# Editing an antibody against a Bacteroides immunity protein

The target, an Immunity protein 35 domain-containing protein from Bacteroides fragilis, posed a problem of mixed chemistry. Its binding site set a helix crowded with both positive and negative charges beside a patch of aromatic and other nonpolar side chains, and one antibody Fv had to accommodate both.

Target sequence: METKHLSAKEAMELAVQKREKELSLDVIMESIRERALNGFDYWMTFGVVTEKEEKFLRDNRYRISRFGNGCVQVYWKPKQA

Starting antibody: VH: EVQLVESGGGLVQPGKSLKLSCEASGFTFSDYLMHWVRQAPGRGLESVAYISSSGSTTKYADAVKGRFTVSRDNAKNLLFLQMNILKSEDTAMYYCARLGEREAYWGQGTMVTVSS VL: DIQMTQSPSSLPASLGDRVTINCQASQDIIKDLNWYQQKPGKAPKLLIYYASNLADGVPSRFSGSGSGRDSSFTISSLESEDIGSYYCQQGFNLYRTFGPGTKLEIK

A model of the two together, with the target as the first chain:
Amino acid sequence: METKHLSAKEAMELAVQKREKELSLDVIMESIRERALNGFDYWMTFGVVTEKEEKFLRDNRYRISRFGNGCVQVYWKPKQA
Amino acid sequence: EVQLVESGGGLVQPGKSLKLSCEASGFTFSDYLMHWVRQAPGRGLESVAYISSSGSTTKYADAVKGRFTVSRDNAKNLLFLQMNILKSEDTAMYYCARLGEREAYWGQGTMVTVSS
Amino acid sequence: DIQMTQSPSSLPASLGDRVTINCQASQDIIKDLNWYQQKPGKAPKLLIYYASNLADGVPSRFSGSGSGRDSSFTISSLESEDIGSYYCQQGFNLYRTFGPGTKLEIK
């Protein structure tokens, strides 16, 4: 009688997998720096940008878009009318 | 003019260590992420490591993890590759490179030969 | 890591031929792909950046195209100085990786 539930081991494995894809803030900022030095006004990644990192980026006037394919775009060009 | 000049290559026995240097000029070295790329004789290009502009972030090819260490001295415009526990498969020309998205700069390479 | 493959590995061709080299990435890299030429005994030289843009001083017979995982490189009419090896390289992440190379030879 019991619906199948996620075990504690399975939950831990999912959490480890997510943390392994997380980008450090240093990698994020270096990536943005390199794109900017090459004349781009955006950076894209399939890595995980955490909520804390997203807040840091928004606090520093970056805009973030998240797409259904798992891509995150960070950009620094002001919006145009 | 951007210039990258590698040095420190040579013939070494397996298990020994060697330190490569790269002197950069013609650009603000501390602004740029730098790369080491190697090429075994008759083979293709293989990324070895990168180091972020500040030196805070590095990454290595699996074949060299735990044996090689990349570092930089931004005050002296120097990039280094410390190679420990050298193996015959590490025999290659080693290039210092700045691999941008619109421009690329390579040194002339320094040859490392690991042989008994 | 983003793995790169290239085909063909060796390409014999005649002067004046149209030559095409293909490159595939293990994930979507958008258009962050460069092409390099390497002559024997020399460091690589950037030919194409961002999939399709010619680097400064590169002859117009060279071109590139593609996006996503698939890119191609073309020499419209092969000249004798085009002998060498050609490598694709992804620039999508900080750890740049290269294709295994294509050796272009005159037959």

All structures and binding effects described here were computed, and none was measured. Residues are numbered sequentially along each chain, and each design was made from and compared with the running best.

## Heavy-chain D31Y

The D31Y design ranked higher than the start and became the running best. In CDR-H1, Asp31 had formed a salt bridge and a backbone hydrogen bond with target Arg33. Tyrosine kept only the backbone bond, suggesting that the charge pair was dispensable, although the contacts did not explain the gain.

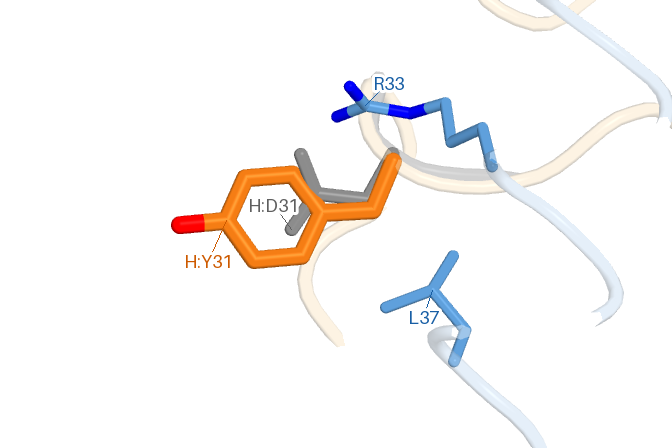
Heavy-chain D31Y with target Arg33 and Leu37, showing the old side chain in gray, the new in orange and the target in blue. These views use one predicted model apiece and draw its polar contacts as dashes; the text follows the consensus of the predictions, so the two can differ.

## Heavy-chain L33Y

L33Y was predicted to weaken binding greatly. Leu33 of CDR-H1 had rested against target Glu34, whereas the tyrosine variant could not be placed reliably. The larger ring may not have fitted beside the helix.

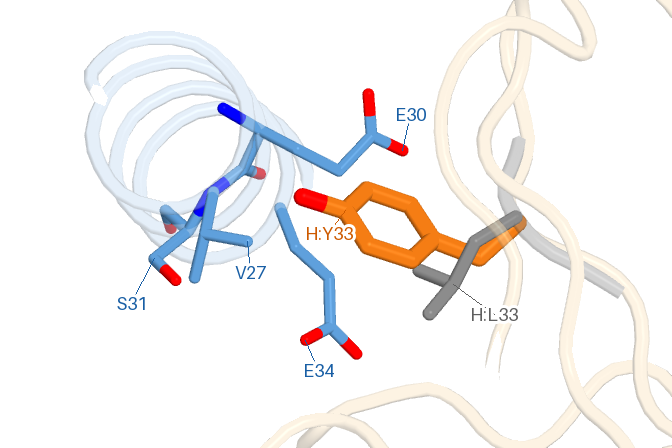
Heavy-chain L33Y overlaid on the earlier pose, with target Glu30 and Glu34.

## Light-chain F92Y

The predicted effect of F92Y was roughly neutral. Phe92 in CDR-L3 lay against target Thr45 and Phe46. Tyrosine preserved this and added hydrogen bonds to Thr45 and the Phe46 backbone, while light-chain Ile30 also reached Phe46. The new bonds perhaps only replaced bonds to water, and phenylalanine stayed.

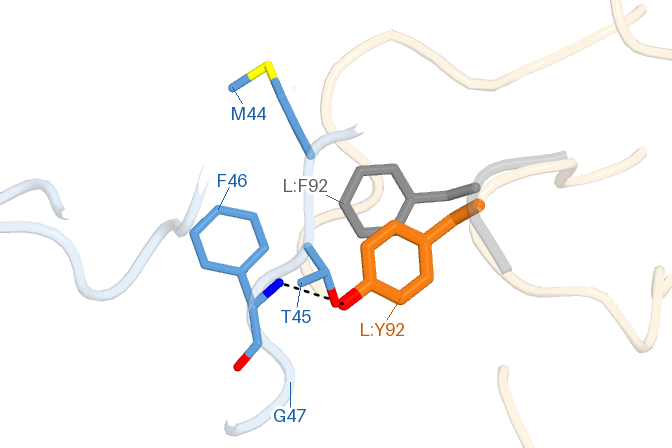
Light-chain F92Y with target Met44, Thr45 and Phe46.

## Heavy-chain S30T

S30T left the ranking about the same and was not kept. Ser30 in CDR-H1 only grazed target Arg33, and threonine made no lasting contact, so little seemed to be at stake here.

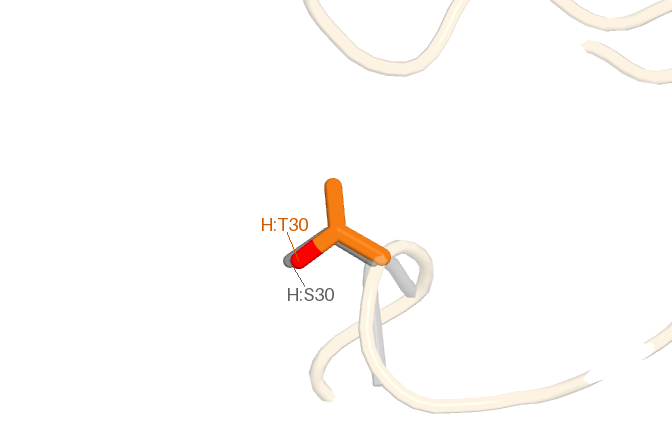
Heavy-chain S30T, with no target residue close enough to draw.

## Heavy-chain R102Y

With R102Y, the antibody was expected to be a much weaker binder. Arg102 in CDR-H3 had hydrogen-bonded with target Asn38 and leaned on both Asn38 and Phe40. Tyrosine gave no dependable binding geometry, possibly because a rigid ring could not follow arginine's flexible path.

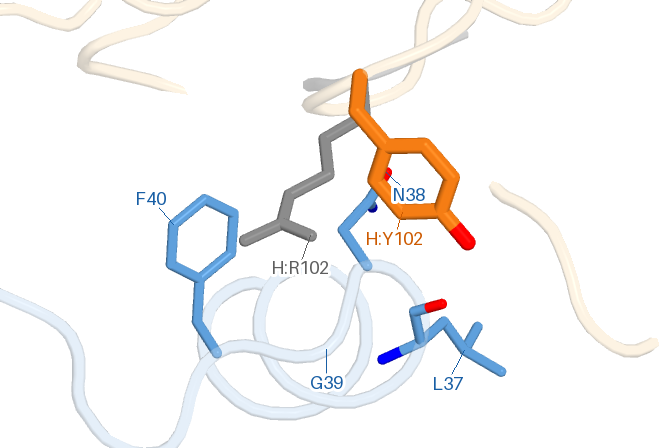
Heavy-chain R102Y overlaid on the earlier pose, with target Asn38 and Phe40.

## Light-chain L94T

The L94T design ranked far lower. Leu94 of CDR-L3 had nestled against target Val27, Glu30 and Ser31, but with threonine the modelled complex became uncertain. A shorter, more polar side chain probably covered this part of the helix poorly.

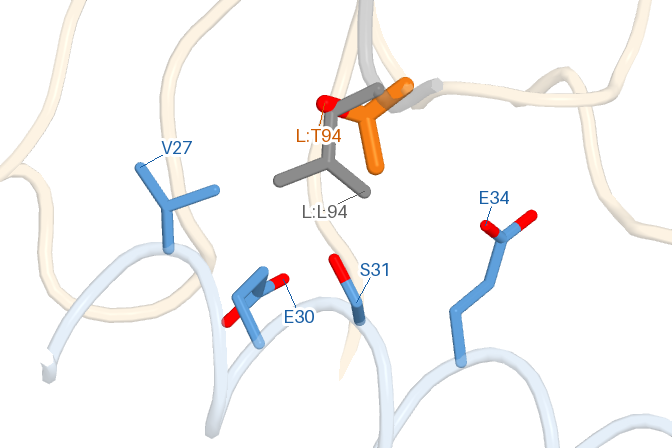
Light-chain L94T overlaid on the earlier pose, with target Val27, Glu30 and Ser31.

## Heavy-chain S52R

For S52R, the predicted effect was strongly negative. Ser52 in CDR-H2 sat against target Glu30, and no trustworthy arrangement emerged with arginine. Opposite charges attract, but this position probably lacked room for so long a side chain.

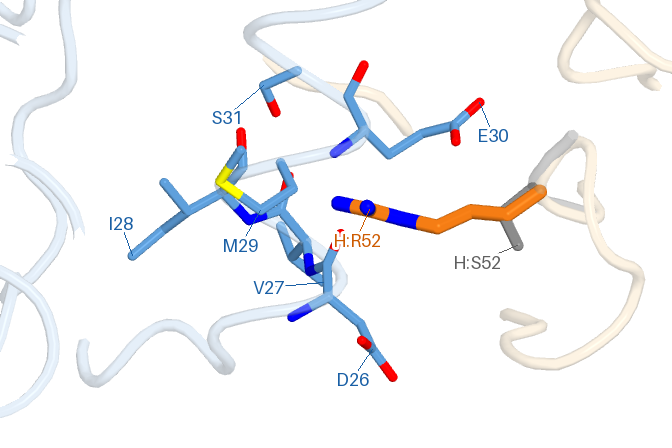
Heavy-chain S52R overlaid on the earlier pose, with target Asp26, Val27 and Glu30.

## Light-chain L94I

L94I was predicted to weaken binding. Isoleucine retained leucine's contacts with target Glu30 and Ser31 but lost Val27. Like threonine, it branches next to the backbone, so both results suggested that leucine's shape and reach mattered as well as its nonpolar character.

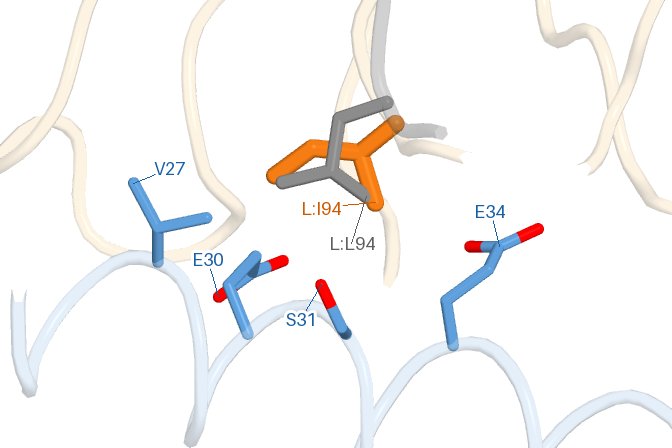
Light-chain L94I with target Val27, Glu30 and Ser31.

## Heavy-chain S56N

Predicted binding was essentially unchanged by S56N. Ser56 of CDR-H2 had merely brushed target Asp26, and asparagine found no stable partner despite its hydrogen-bonding amide. Serine was retained.

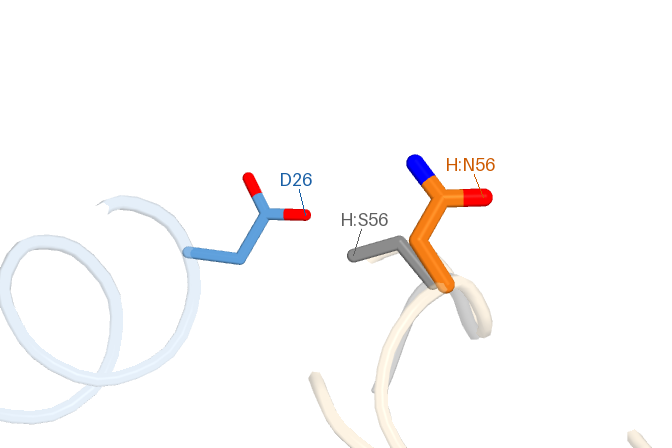
Heavy-chain S56N with target Asp26.

## Heavy-chain S53W

A far weaker binder was expected from S53W. In CDR-H2, Ser53 had hydrogen-bonded to target Glu30 through both backbone and side chain. The tryptophan variant had no convincing placement, plausibly because a bulky ring replaced a small, well-positioned hydroxyl.

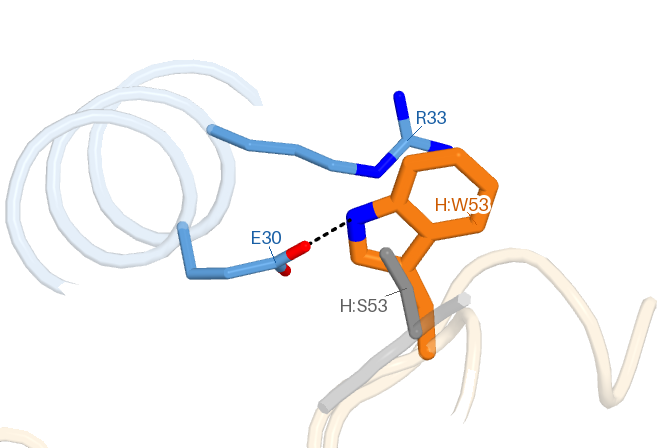
Heavy-chain S53W with target Glu30 and Arg33.

## Heavy-chain E103D

The E103D design ranked about level with the running best and was set aside. Glu103 in CDR-H3 had no persistent target contact, and the shorter aspartate only skimmed target Asn38. Either acid appeared peripheral.

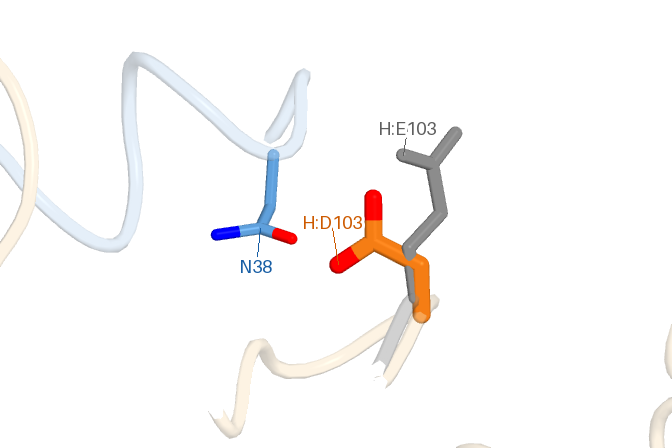
Heavy-chain E103D with target Asn38.

## Heavy-chain E101L

E101L was predicted to strengthen binding greatly, and the design became the running best. Glu101 in CDR-H3 had formed a salt bridge with target Arg35, but it also lay close to the like-charged Glu34. Leucine gave up that bridge, a backbone hydrogen bond to Asn38 and contact with Phe40, settling against Glu34, Arg35 and Asn38.

Elsewhere, heavy-chain Thr57 met target Val27 and the light-chain Gly91 backbone bonded to Arg35, while heavy-chain Tyr32 lost Leu37. Relief of repulsion probably outweighed the lost salt bridge, with leucine covering the nonpolar stems of the charged side chains.

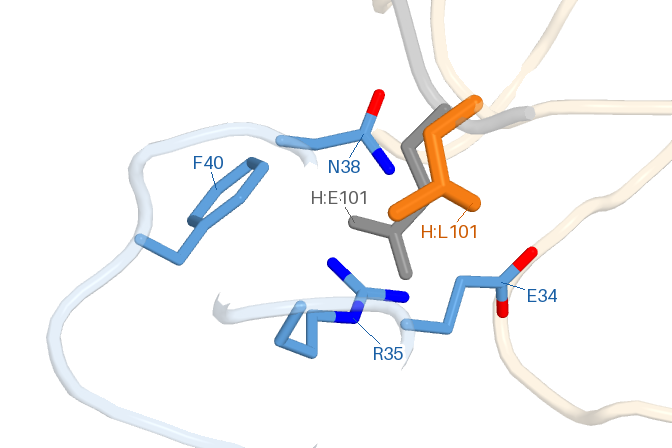
Heavy-chain E101L with target Glu34, Arg35, Asn38 and Phe40.

## Heavy-chain L101I

L101I made little difference to predicted binding. Isoleucine touched target Glu34, Arg35 and Asn38 as leucine had, and added Phe40. Removing the charge therefore seemed more important than the exact branching, and leucine remained.

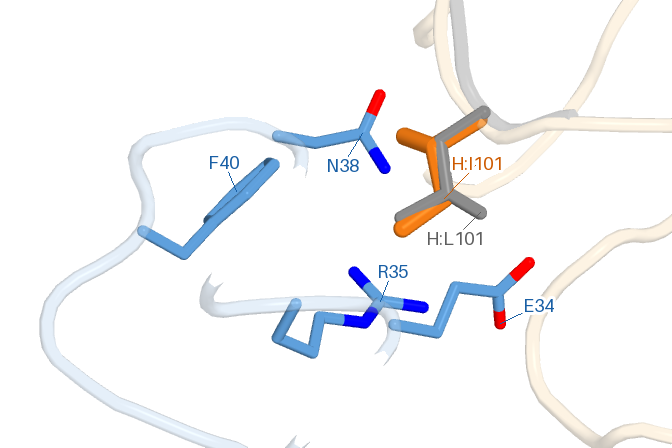
Heavy-chain L101I with target Glu34, Arg35, Asn38 and Phe40.

## Light-chain I30F and G91A

Together, I30F and G91A had a positive predicted effect, and both entered the running best. In CDR-L1, Ile30 had contacted target Met44, while phenylalanine spanned Met44 and Phe46. In CDR-L3, alanine kept glycine's backbone hydrogen bond to target Arg35. Broader aromatic packing or a stiffer loop could have helped, but neither edit was tested alone.

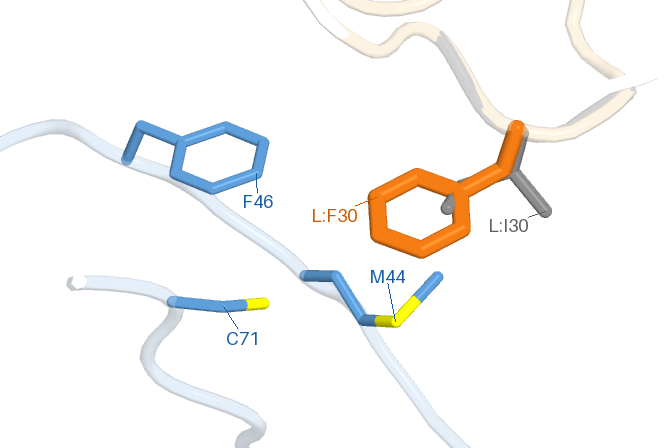
Light-chain I30F with target Met44, Phe46 and Cys71.

## Light-chain A91D

The A91D design ranked much lower. Ala91 had bonded to target Arg35 through its backbone, and aspartate left the complex without a reliable model. Since glycine and alanine both fitted, added bulk or a buried charge may have been responsible.

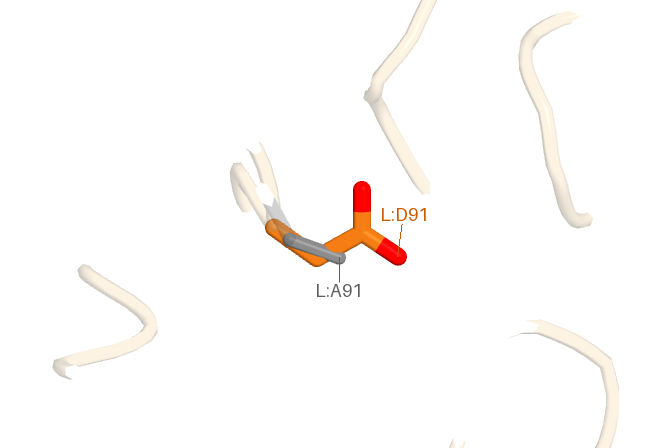
Light-chain A91D overlaid on the earlier pose, with no target residue close enough to draw.

## The resulting antibody

The best design overall carried heavy-chain D31Y and E101L with light-chain I30F and G91A. It was expected to be a far stronger binder than the start, and its interface was predicted with confidence.

Final antibody: VH: EVQLVESGGGLVQPGKSLKLSCEASGFTFSYYLMHWVRQAPGRGLESVAYISSSGSTTKYADAVKGRFTVSRDNAKNLLFLQMNILKSEDTAMYYCARLGLREAYWGQGTMVTVSS VL: DIQMTQSPSSLPASLGDRVTINCQASQDIFKDLNWYQQKPGKAPKLLIYYASNLADGVPSRFSGSGSGRDSSFTISSLESEDIGSYYCQQAFNLYRTFGPGTKLEIK

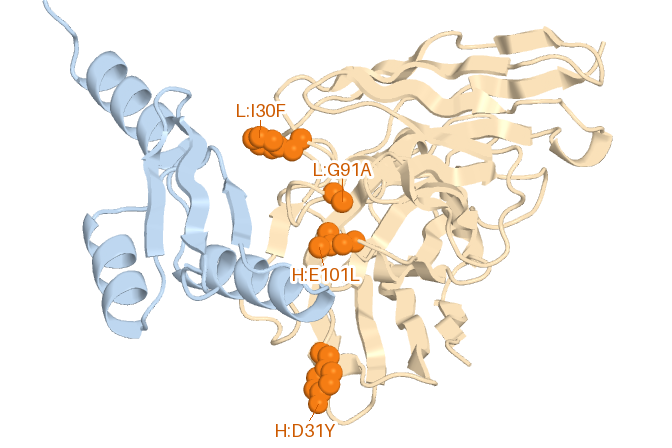
The final complex, with the target in pale blue, the antibody in pale orange and the changed side chains as orange spheres.

## What this target wants

Along the target's charged helix, the predictions favored close-fitting nonpolar side chains: leucine or isoleucine at heavy-chain 101, and leucine at heavy-chain 33 and light-chain 94. Heavy-chain Ser52 and Ser53 suited the space beside target Glu30, and heavy-chain 31 did better with tyrosine than aspartate. Heavy-chain Arg102 was preferred to tyrosine against target Asn38. Light-chain Asp32 and Arg96 supplied salt bridges to target Arg35 and Glu34, though neither was varied.

At the target's Met44 and Phe46 patch, the favored design placed aromatic rings at light-chain 30 and 92, the former supported only alongside a small alanine at light-chain 91.

The predictions argued against an acid at heavy-chain 101 or light-chain 91, bulky replacements at heavy-chain 33, 52 and 53, and threonine or isoleucine at light-chain 94. Conservative edits at the fringe, at heavy-chain 30, 56 and 103, offered no clear predicted benefit.